Maturing a nanobody against a DUF4160 domain-containing protein

The target is a DUF4160 domain-containing protein from Alphaproteobacteria, and the binder is a nanobody; residues are numbered sequentially along each chain shown.

Target sequence: MAVRALYLLPEMKPMPTVAIVAGVRIIFYWNDHSPPHFHVEFAEHRGQVSLETLELMEGSLPAAKLAAIRLWASSRQKDLLECWNKARNNEHPGMVE

Starting binder sequence: QVQLVESGGGLVQAGGSLRLSCAASGRTSSIRAMGWFRQAPGKERESVAAINLILGSTHYADSVKGRFTISRDNSKNTVYLQMNSLKPEDTAVYYCAADPIALSTKPEAYDYWGQGTQVTVSS

Backbone model:
Amino acid sequence: MAVRALYLLPEMKPMPTVAIVAGVRIIFYWNDHSPPHFHVEFAEHRGQVSLETLELMEGSLPAAKLAAIRLWASSRQKDLLECWNKARNNEHPGMVE
Amino acid sequence: QVQLVESGGGLVQAGGSLRLSCAASGRTSSIRAMGWFRQAPGKERESVAAINLILGSTHYADSVKGRFTISRDNSKNTVYLQMNSLKPEDTAVYYCAADPIALSTKPEAYDYWGQGTQVTVSS
């Protein structure tokens, strides 16, 4: 096992934030589990949002914040899927405008 | 403003097949998903199949998995429901619906609805 490969393990790199929407951080975890989703963080709230349905899969988020995220994501689904694919392959997903 | 027009319904014997079509027109660039719902007399409208028009992913009700297939044409303005191995319990009015946000199994998520097409499966 190469030492360089160990340093690239997902838990050893910062979790990339690709956007901030209505004060909510939009995050893609490295090498995350299917189905495709992104994470949201706002204050003490943590949640997972499905790329397919834009519904909250796990956790919690205030309803008004979730509504803003769903609207924002609805026009960016291909960009967000690209972020998912990059992060799952340990490539930096970049920012989503 | 989006209009949806279903076609392809009818009477078929159990074990038979039908293909439903739903053509979308109007401001179709705002649509993110399309789906098929059905309603039998005295029952609530239920999701049958849906497709995310942006991502291409699909969803099916458990009762139709392996028998029904949702698909779309190259323009993404028409979706189809291929219904194979039909059973009498598939008898219902089938509605096409369109969602401006994403794929959903909930009828209240869909802003646009067709008039419905009757499917009757005789034993």

Every structure and every verdict on binding below is computed; no laboratory measurement supports any of them.

The first trial starts from the original binder, which is the first running best, and makes the replacement p.Ala102Pro. Ala102 sits in CDR3, where its small side chain rests against Thr53 and Leu54 of the target. In this model, the replacement appears to leave the binder far worse at binding the target, so the running best is unchanged. The model finds no trustworthy placement for Pro102, so its contacts cannot be read. A likely reason is proline's rigidity, which may prevent the loop from taking the shape that alanine allows.

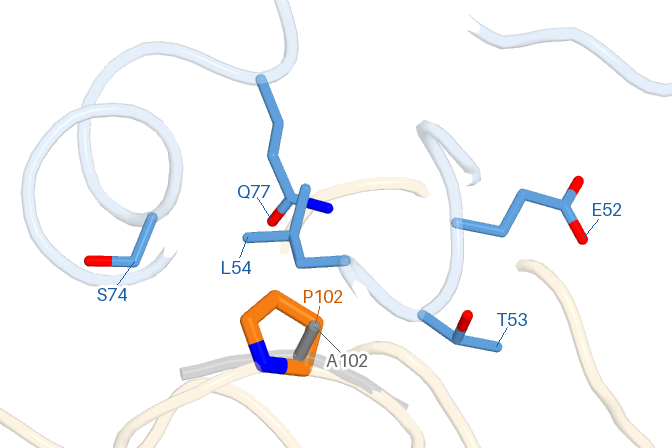
Close-up of p.Ala102Pro, with the old side chain in gray, the new one in orange and target residues including Glu52, Thr53 and Leu54 in blue. Here and below, any dashes link polar atoms that lie close in one sampled model; the text counts only contacts that most of the models share.

The second trial makes p.Ile54Val. Ile54 belongs to CDR2 and lies against Gln77 and Lys78 of the target. Should this replacement be made, recognition of the target is predicted to continue about unaltered, and the running best keeps its isoleucine. Val54 still lies against the target's Lys78 but loses Gln77. Valine is slightly smaller than isoleucine and just as nonpolar, which probably explains why so little changes.

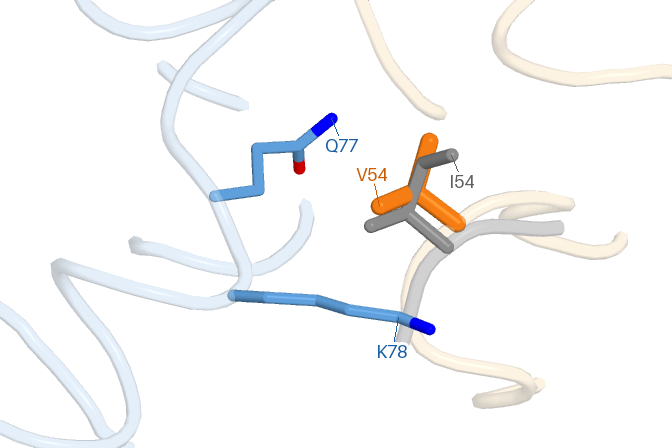
Close-up of p.Ile54Val beside the target's Gln77 and Lys78.

The third trial makes p.Pro100Arg, in CDR3. Pro100 only grazes the target's Ser74. Under this variant, interaction with the target is predicted to be favoured, and the replacement is carried forward into a new running best. Yet Arg100 also does no more than graze Ser74. The contacts therefore do not explain the gain, even though a rigid, uncharged residue has become a long, positively charged one.

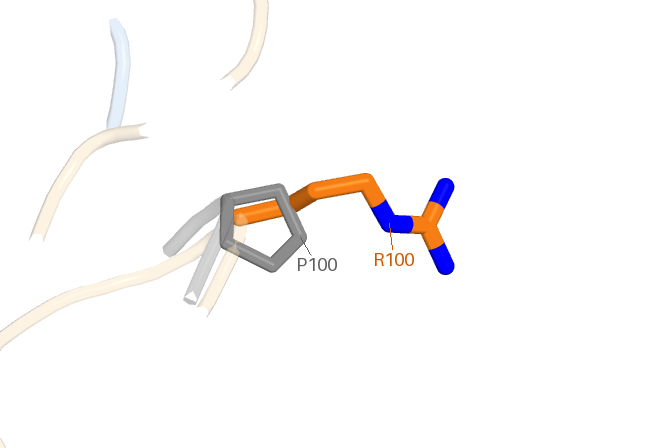
Close-up of p.Pro100Arg, with no target residue near enough to be drawn.

The fourth trial makes p.Leu55Phe. Leu55, in CDR2, nestles against Leu51, Gln77 and Leu81 of the target. In this model, the replacement appears to leave the binder far worse at binding the target, and Leu55 stays. No reliable position emerges for Phe55. Both side chains are nonpolar, so the likelier problem is size: the bulky aromatic ring may not fit the space that leucine fills.

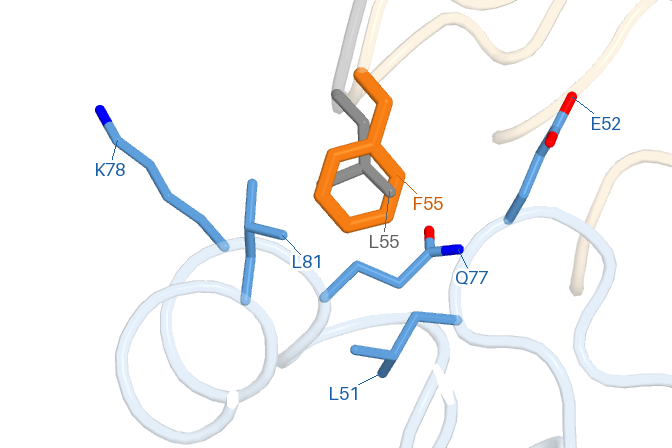
Close-up of p.Leu55Phe beside the target's Leu51, Glu52, Gln77, Lys78 and Leu81.

The fifth trial makes p.Leu103Glu. Leu103, in CDR3, pairs with the target's Glu52 through a backbone-to-backbone hydrogen bond, and its side chain also rests on that residue. Should this replacement be made, recognition of the target is predicted to deteriorate greatly, so the running best stands. The model cannot settle the variant confidently against the target. The probable reason is charge, since a negative side chain is brought close to the negative Glu52.

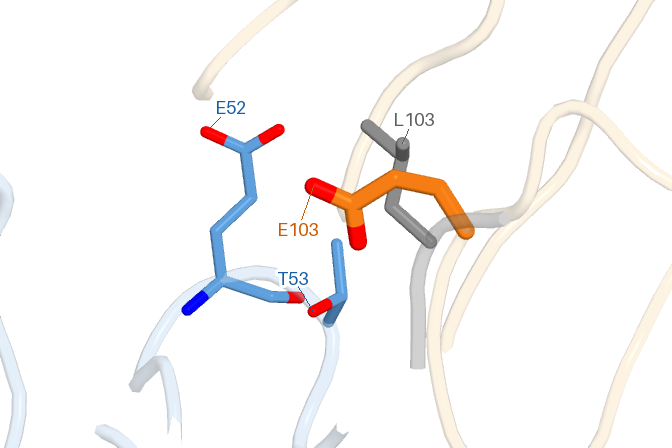
Close-up of p.Leu103Glu, laid onto the earlier design's pose, beside the target's Glu52 and Thr53.

The sixth trial combines p.Arg32His, p.Ile54Thr and p.Leu55Ile. Arg32, in CDR1, hydrogen-bonds to the backbone of the target's Ser74. Ile54 lies against the target's Gln77 and Lys78, and Leu55 against its Leu51, Gln77 and Leu81. Under the triple variant, interaction with the target is predicted to be strongly disfavoured, and none of the three is kept. No dependable arrangement is found for any of the new side chains, and this trial alone cannot say which replacement does the damage.

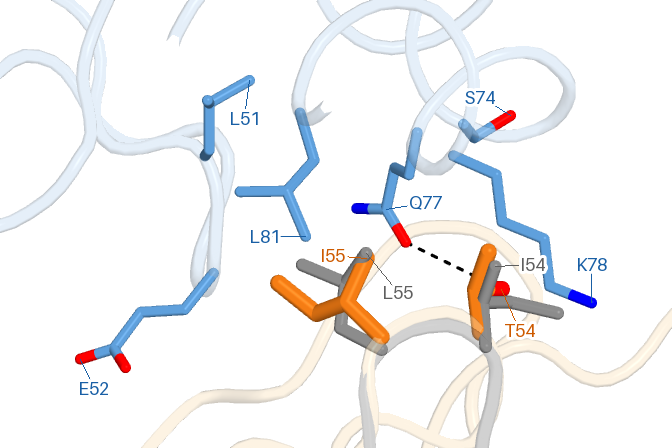
Close-up of p.Leu55Ile and p.Ile54Thr beside target residues including Leu51, Ser74, Gln77, Lys78 and Leu81.

The seventh trial makes p.Ile54Thr by itself, at the CDR2 position that rests on the target's Gln77 and Lys78. In this model, the replacement appears to leave the binder far worse at binding the target, and Ile54 remains. Thr54 has no placement worth trusting. Threonine is close to valine in size but carries a polar hydroxyl group, so comparison with p.Ile54Val suggests that this position needs a nonpolar side chain more than it needs the exact bulk of isoleucine.

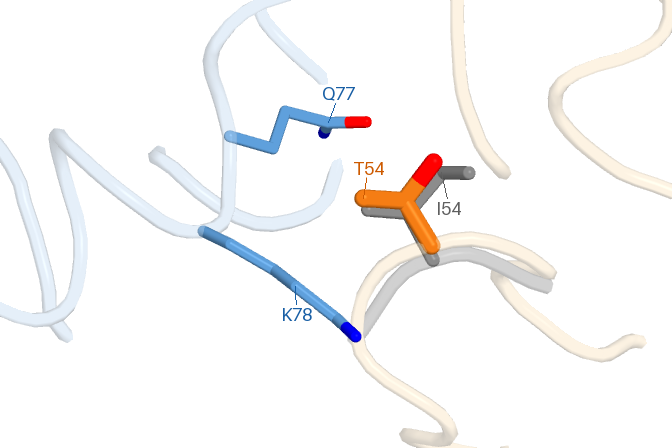
Close-up of p.Ile54Thr beside the target's Gln77 and Lys78.

The eighth trial makes p.Leu55Ile by itself, replacing the leucine that touches Leu51, Gln77 and Leu81 of the target. Should this replacement be made, recognition of the target is predicted to deteriorate, and leucine is retained. Ile55 keeps Gln77 and Leu81 but exchanges Leu51 for Glu52, while the binder's Leu103 loses its side-chain contact with Glu52. Isoleucine is as large and as nonpolar as leucine, so the difference probably lies in where the side chain branches.

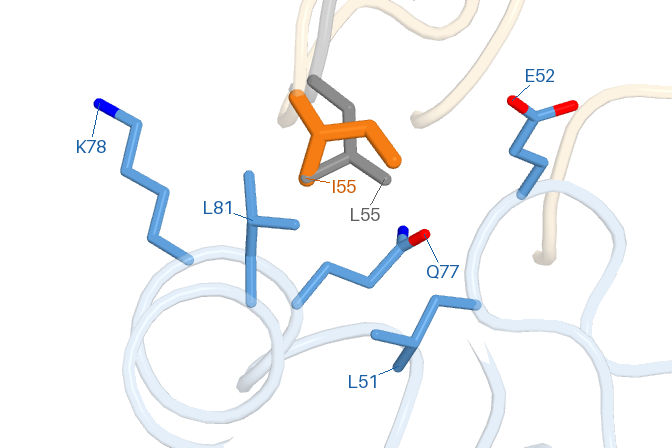
Close-up of p.Leu55Ile beside the target's Leu51, Glu52, Gln77, Lys78 and Leu81.

The ninth trial combines p.Ile54Val, p.Leu55Tyr and p.Ile101Tyr. Ile54 and Leu55 have the target contacts already described; Ile101, in CDR3, lies against the target's Arg70, Leu71 and Ser74. Under this variant, interaction with the target is predicted to be strongly disfavoured, and the running best is unchanged. None of the three new side chains is placed with confidence. Because p.Ile54Val alone made little difference, suspicion falls on the two larger, more polar tyrosines, but the trial does not separate them.

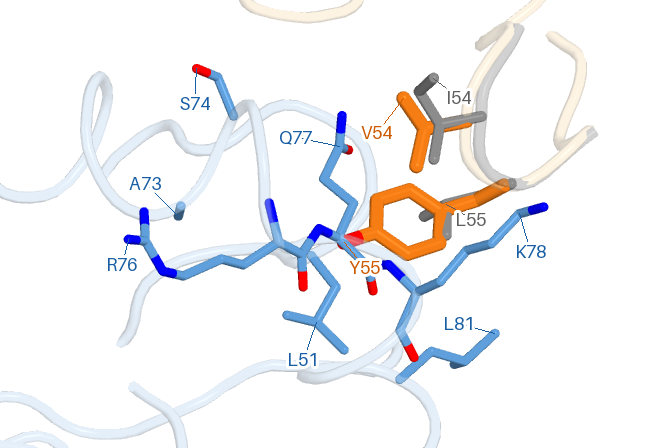
Close-up of p.Leu55Tyr and p.Ile54Val, laid onto the earlier design's pose, beside target residues including Leu51, Ser74, Gln77, Lys78 and Leu81.

The tenth trial makes p.Leu103Asp, at the CDR3 residue that pairs with the target's Glu52 through the backbone and covers it with its side chain. In this model, the replacement appears to leave the binder far worse at binding the target, and Leu103 stays. Again no convincing pose appears. Aspartate is shorter than glutamate but carries the same negative charge, so repulsion from Glu52 is the likely reason here too.

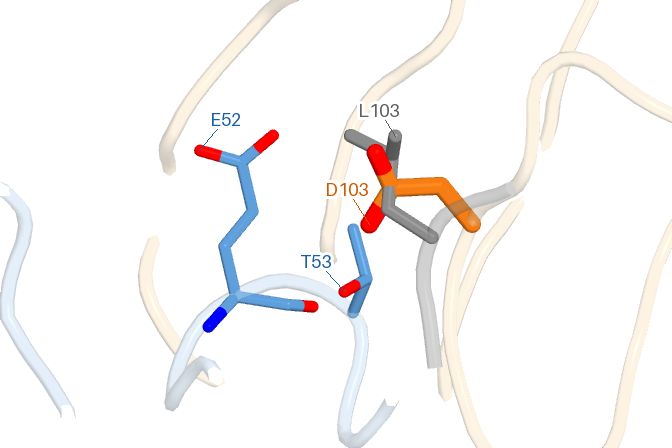
Close-up of p.Leu103Asp, laid onto the earlier design's pose, beside the target's Glu52 and Thr53.

The eleventh trial makes p.Asp99Asn. Asp99 is in CDR3 and has no lasting contact with the target. Should this replacement be made, recognition of the target is predicted to improve, and Asn99 joins the running best. Asn99 does not touch the target either. Elsewhere, the binder's Leu55 gains contact with the target's Lys78, and the backbone of Ile101 gains a hydrogen bond to Gln77. The replacement removes a negative charge at nearly constant size, but how that would lead to these distant gains is not shown.

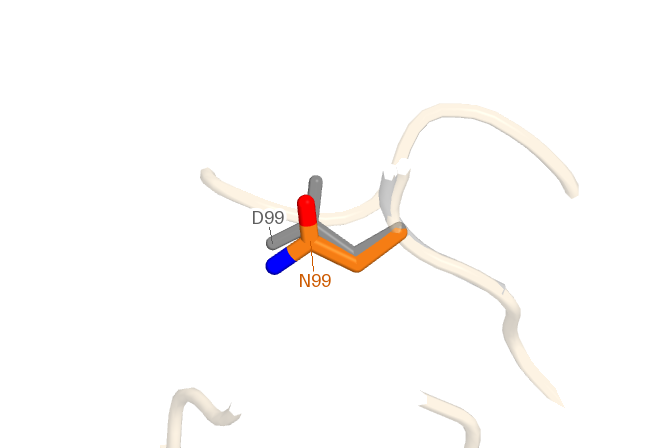
Close-up of p.Asp99Asn, with no target residue near enough to be drawn.

The twelfth trial makes p.Leu103Tyr, again replacing the leucine that holds the target's Glu52 by backbone and side chain. Under this variant, interaction with the target is predicted to be disfavoured, and leucine is kept. Tyr103 lies on Thr53 instead. The binder's His59 now hydrogen-bonds to Glu52 and rests on it, but Asn52 loses its hydrogen bonds to the Glu52 backbone and to Gln77, and Ile101 loses its backbone bond to Gln77. Tyrosine's larger size probably disturbs the neighbouring contacts.

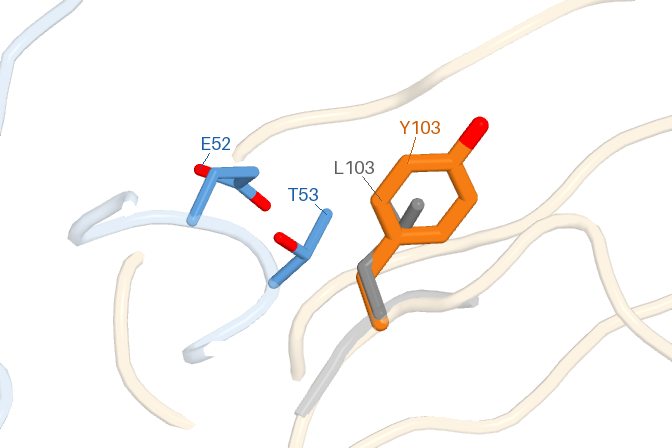
Close-up of p.Leu103Tyr beside the target's Glu52 and Thr53.

The thirteenth trial makes p.Leu103His, at the same residue and with the same two links to the target's Glu52 at stake. In this model, the replacement appears to leave the binder worse at binding the target, so Leu103 remains. His103 touches both Glu52 and Thr53, but the backbone pairing with Glu52 is gone. Side-chain contact with Glu52 therefore seems insufficient without that pairing, even from a polar ring that can carry positive charge.

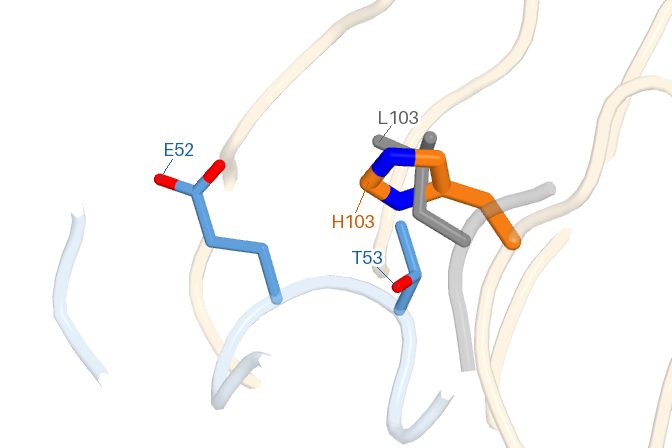
Close-up of p.Leu103His beside the target's Glu52 and Thr53.

The fourteenth trial makes p.Leu103Val, trading the leucine that pairs with and covers the target's Glu52 for a smaller nonpolar residue. Should this replacement be made, recognition of the target is predicted to deteriorate, and the running best stands. Val103 only skims Glu52, Thr53 and Glu55. The binder's His59 gains a hydrogen bond and contact with Glu52, while Ile101 loses its backbone bond to Gln77. The shorter side chain probably reaches too little of the surface.

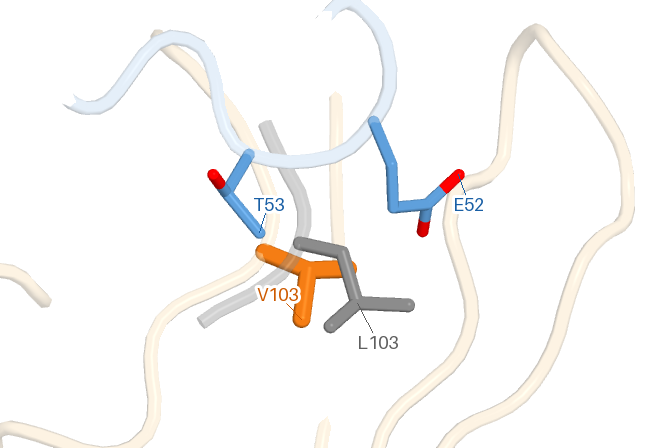
Close-up of p.Leu103Val beside the target's Glu52 and Thr53.

The fifteenth trial makes p.Leu103Phe, which puts a nonpolar aromatic ring where leucine pairs with the target's Glu52 and rests on it. Under this variant, interaction with the target is predicted to be strongly disfavoured, and leucine is retained. Phe103 lies on Thr53, both links to Glu52 disappear, and the backbone of Ile101 no longer bonds to Gln77. As with tyrosine, the ring is probably too bulky to preserve the leucine arrangement.

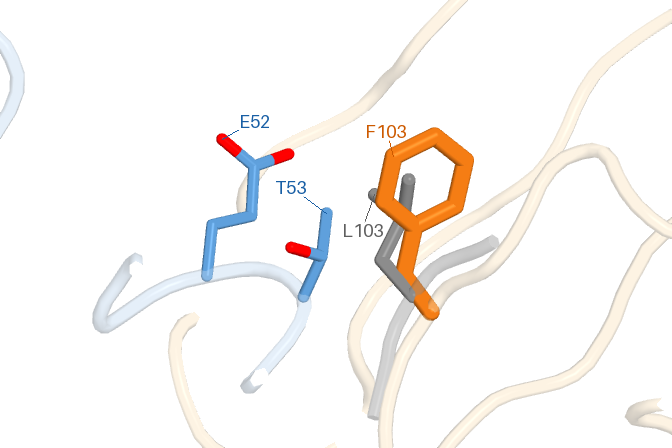
Close-up of p.Leu103Phe beside the target's Glu52 and Thr53.

The sixteenth trial makes p.Arg100Ser, at the CDR3 position where the arginine gained earlier merely grazes the target's Ser74. In this model, the replacement appears to leave the binder about as good at binding the target as before, and the running best keeps Arg100. Ser100 grazes Ser74 in the same way. Since a small, uncharged residue does about as well, arginine's charge and length are probably not essential here.

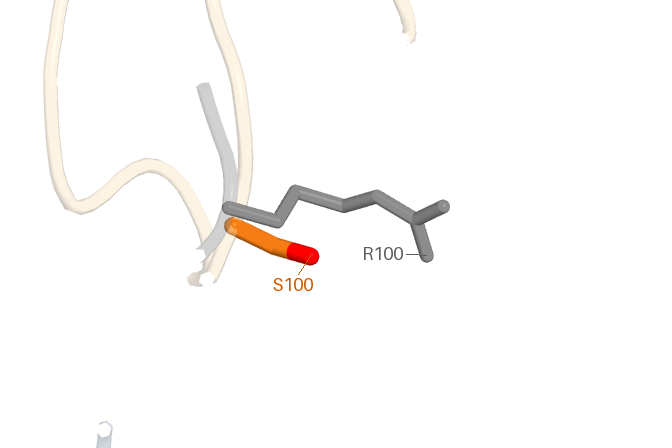
Close-up of p.Arg100Ser, with no target residue near enough to be drawn.

The seventeenth trial combines p.Ser30Asp in CDR1 with p.Asn99Thr and p.Thr105Pro in CDR3. None of the three original residues has a steady contact with the target. Should these replacements be made together, recognition of the target is predicted to deteriorate greatly, and none is carried forward. The new residues do not touch the target either, but other binder residues lose ground: Asn52 its hydrogen bond to Gln77, Leu55 its contact with Lys78, and Ile101 its contact with Leu54. Proline's rigidity may contribute, though the trial cannot assign the blame.

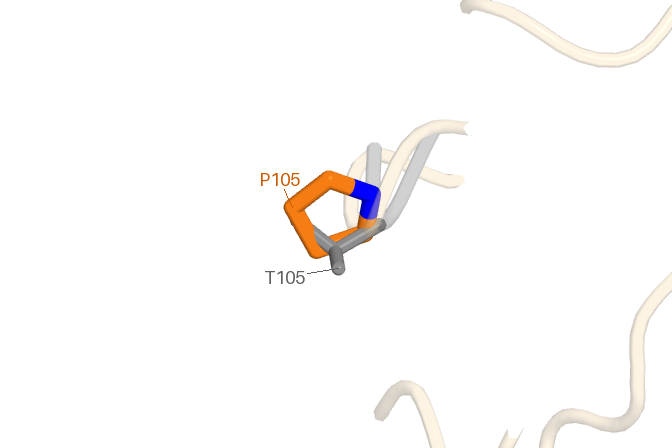
Close-up of p.Thr105Pro, with no target residue near enough to be drawn.

The eighteenth trial combines p.Ser30Asp and p.Arg32Lys in CDR1 with p.Ser104Ala in CDR3. Ser30 does not touch the target, Arg32 hydrogen-bonds to the backbone of the target's Ser74, and Ser104 grazes its Glu55. Under this variant, interaction with the target is predicted to be favoured, and all three replacements enter the running best. Lys32 keeps the positive charge but only brushes Ser74, Ser75 and Gln77; Asp30 and Ala104 have no steady contact. The listed contacts shrink rather than grow, so they do not explain the gain, and no single replacement can be credited.

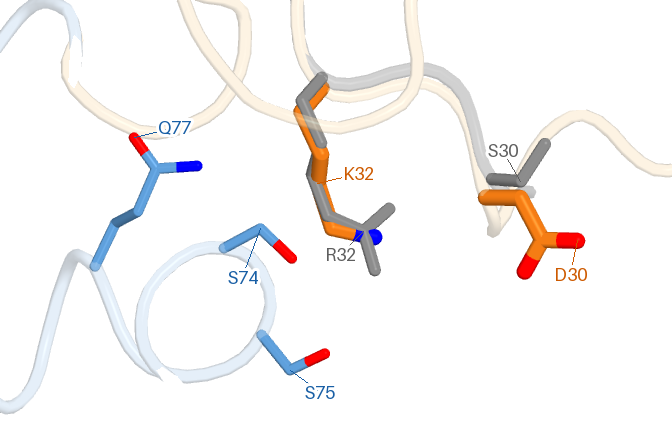
Close-up of p.Arg32Lys and p.Ser30Asp beside the target's Ser74, Ser75 and Gln77.

The nineteenth trial makes p.Leu103Ile. In the running best, Leu103 shares its backbone hydrogen bond with the target's Glu52 and lies against both Glu52 and Thr53. In this model, the replacement appears to leave the binder far worse at binding the target, and leucine stays. Ile103 only skims those two residues, and the backbone pairing is lost. Size and polarity are matched, so the altered branching is the probable cause.

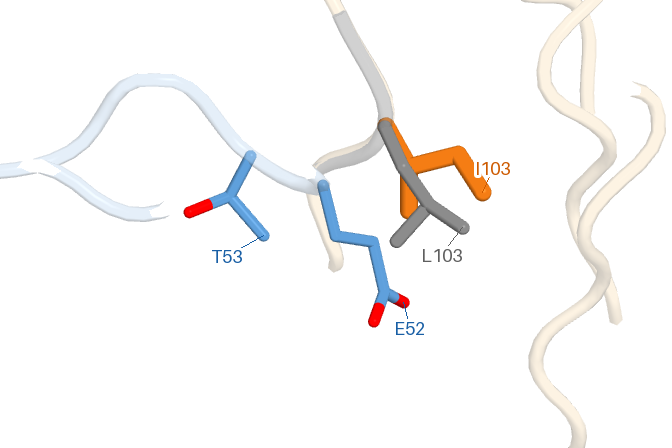
Close-up of p.Leu103Ile beside the target's Glu52 and Thr53.

The overall best is therefore the design from the eighteenth trial, which carries p.Ser30Asp, p.Arg32Lys, p.Asp99Asn, p.Pro100Arg and p.Ser104Ala. It is predicted to bind far better than the starting binder.

Final binder sequence: QVQLVESGGGLVQAGGSLRLSCAASGRTSDIKAMGWFRQAPGKERESVAAINLILGSTHYADSVKGRFTISRDNSKNTVYLQMNSLKPEDTAVYYCAANRIALATKPEAYDYWGQGTQVTVSS

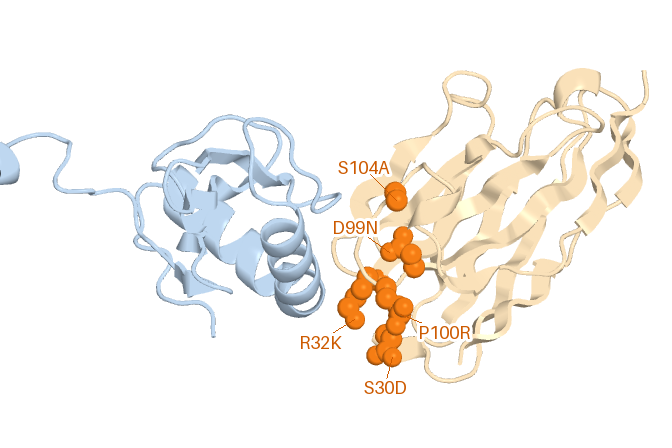
The whole final complex, with the target in pale blue, the binder in pale orange and the side chains that differ from the start as orange spheres.

For this target, the predictions favor a mostly nonpolar contact surface anchored by a few hydrogen bonds. Position 103 is the most exacting: leucine pairs with the target's Glu52 and covers Glu52 and Thr53, and every substitute tried is predicted to be worse, whether acidic, aromatic, shorter or merely branched differently. Acidic residues are best avoided there. Position 55 also favors leucine, against Gln77, Lys78 and Leu81; isoleucine is predicted to be worse and phenylalanine much worse, while tyrosine was tried only in company. Position 54 needs a nonpolar side chain against Gln77 and Lys78: isoleucine or valine will serve, but threonine is disfavoured.

Ala102, against Thr53 and Leu54, should not become proline; nothing else was tried there. Ile101 meets Leu54, Arg70, Leu71 and Ser74 and bonds to Gln77 through its backbone. It is sensibly kept, although its only replacement, tyrosine, came with others. Asn52, which hydrogen-bonds to Gln77 and the Glu52 backbone, and Ser57, which rests on Glu52, were never varied, so their importance is inferred from contacts alone.

Residues with little or no contact can matter too. The predictions favor asparagine over aspartate at position 99, and arginine over proline at position 100, where serine does about as well as arginine. The gain from Asp30, Lys32 and Ala104 belongs to the set, but it does suggest that the hydrogen bond from Arg32 to Ser74 is dispensable in that setting. Proline at position 105 remains suspect rather than proven harmful, because it was tried only alongside two other replacements.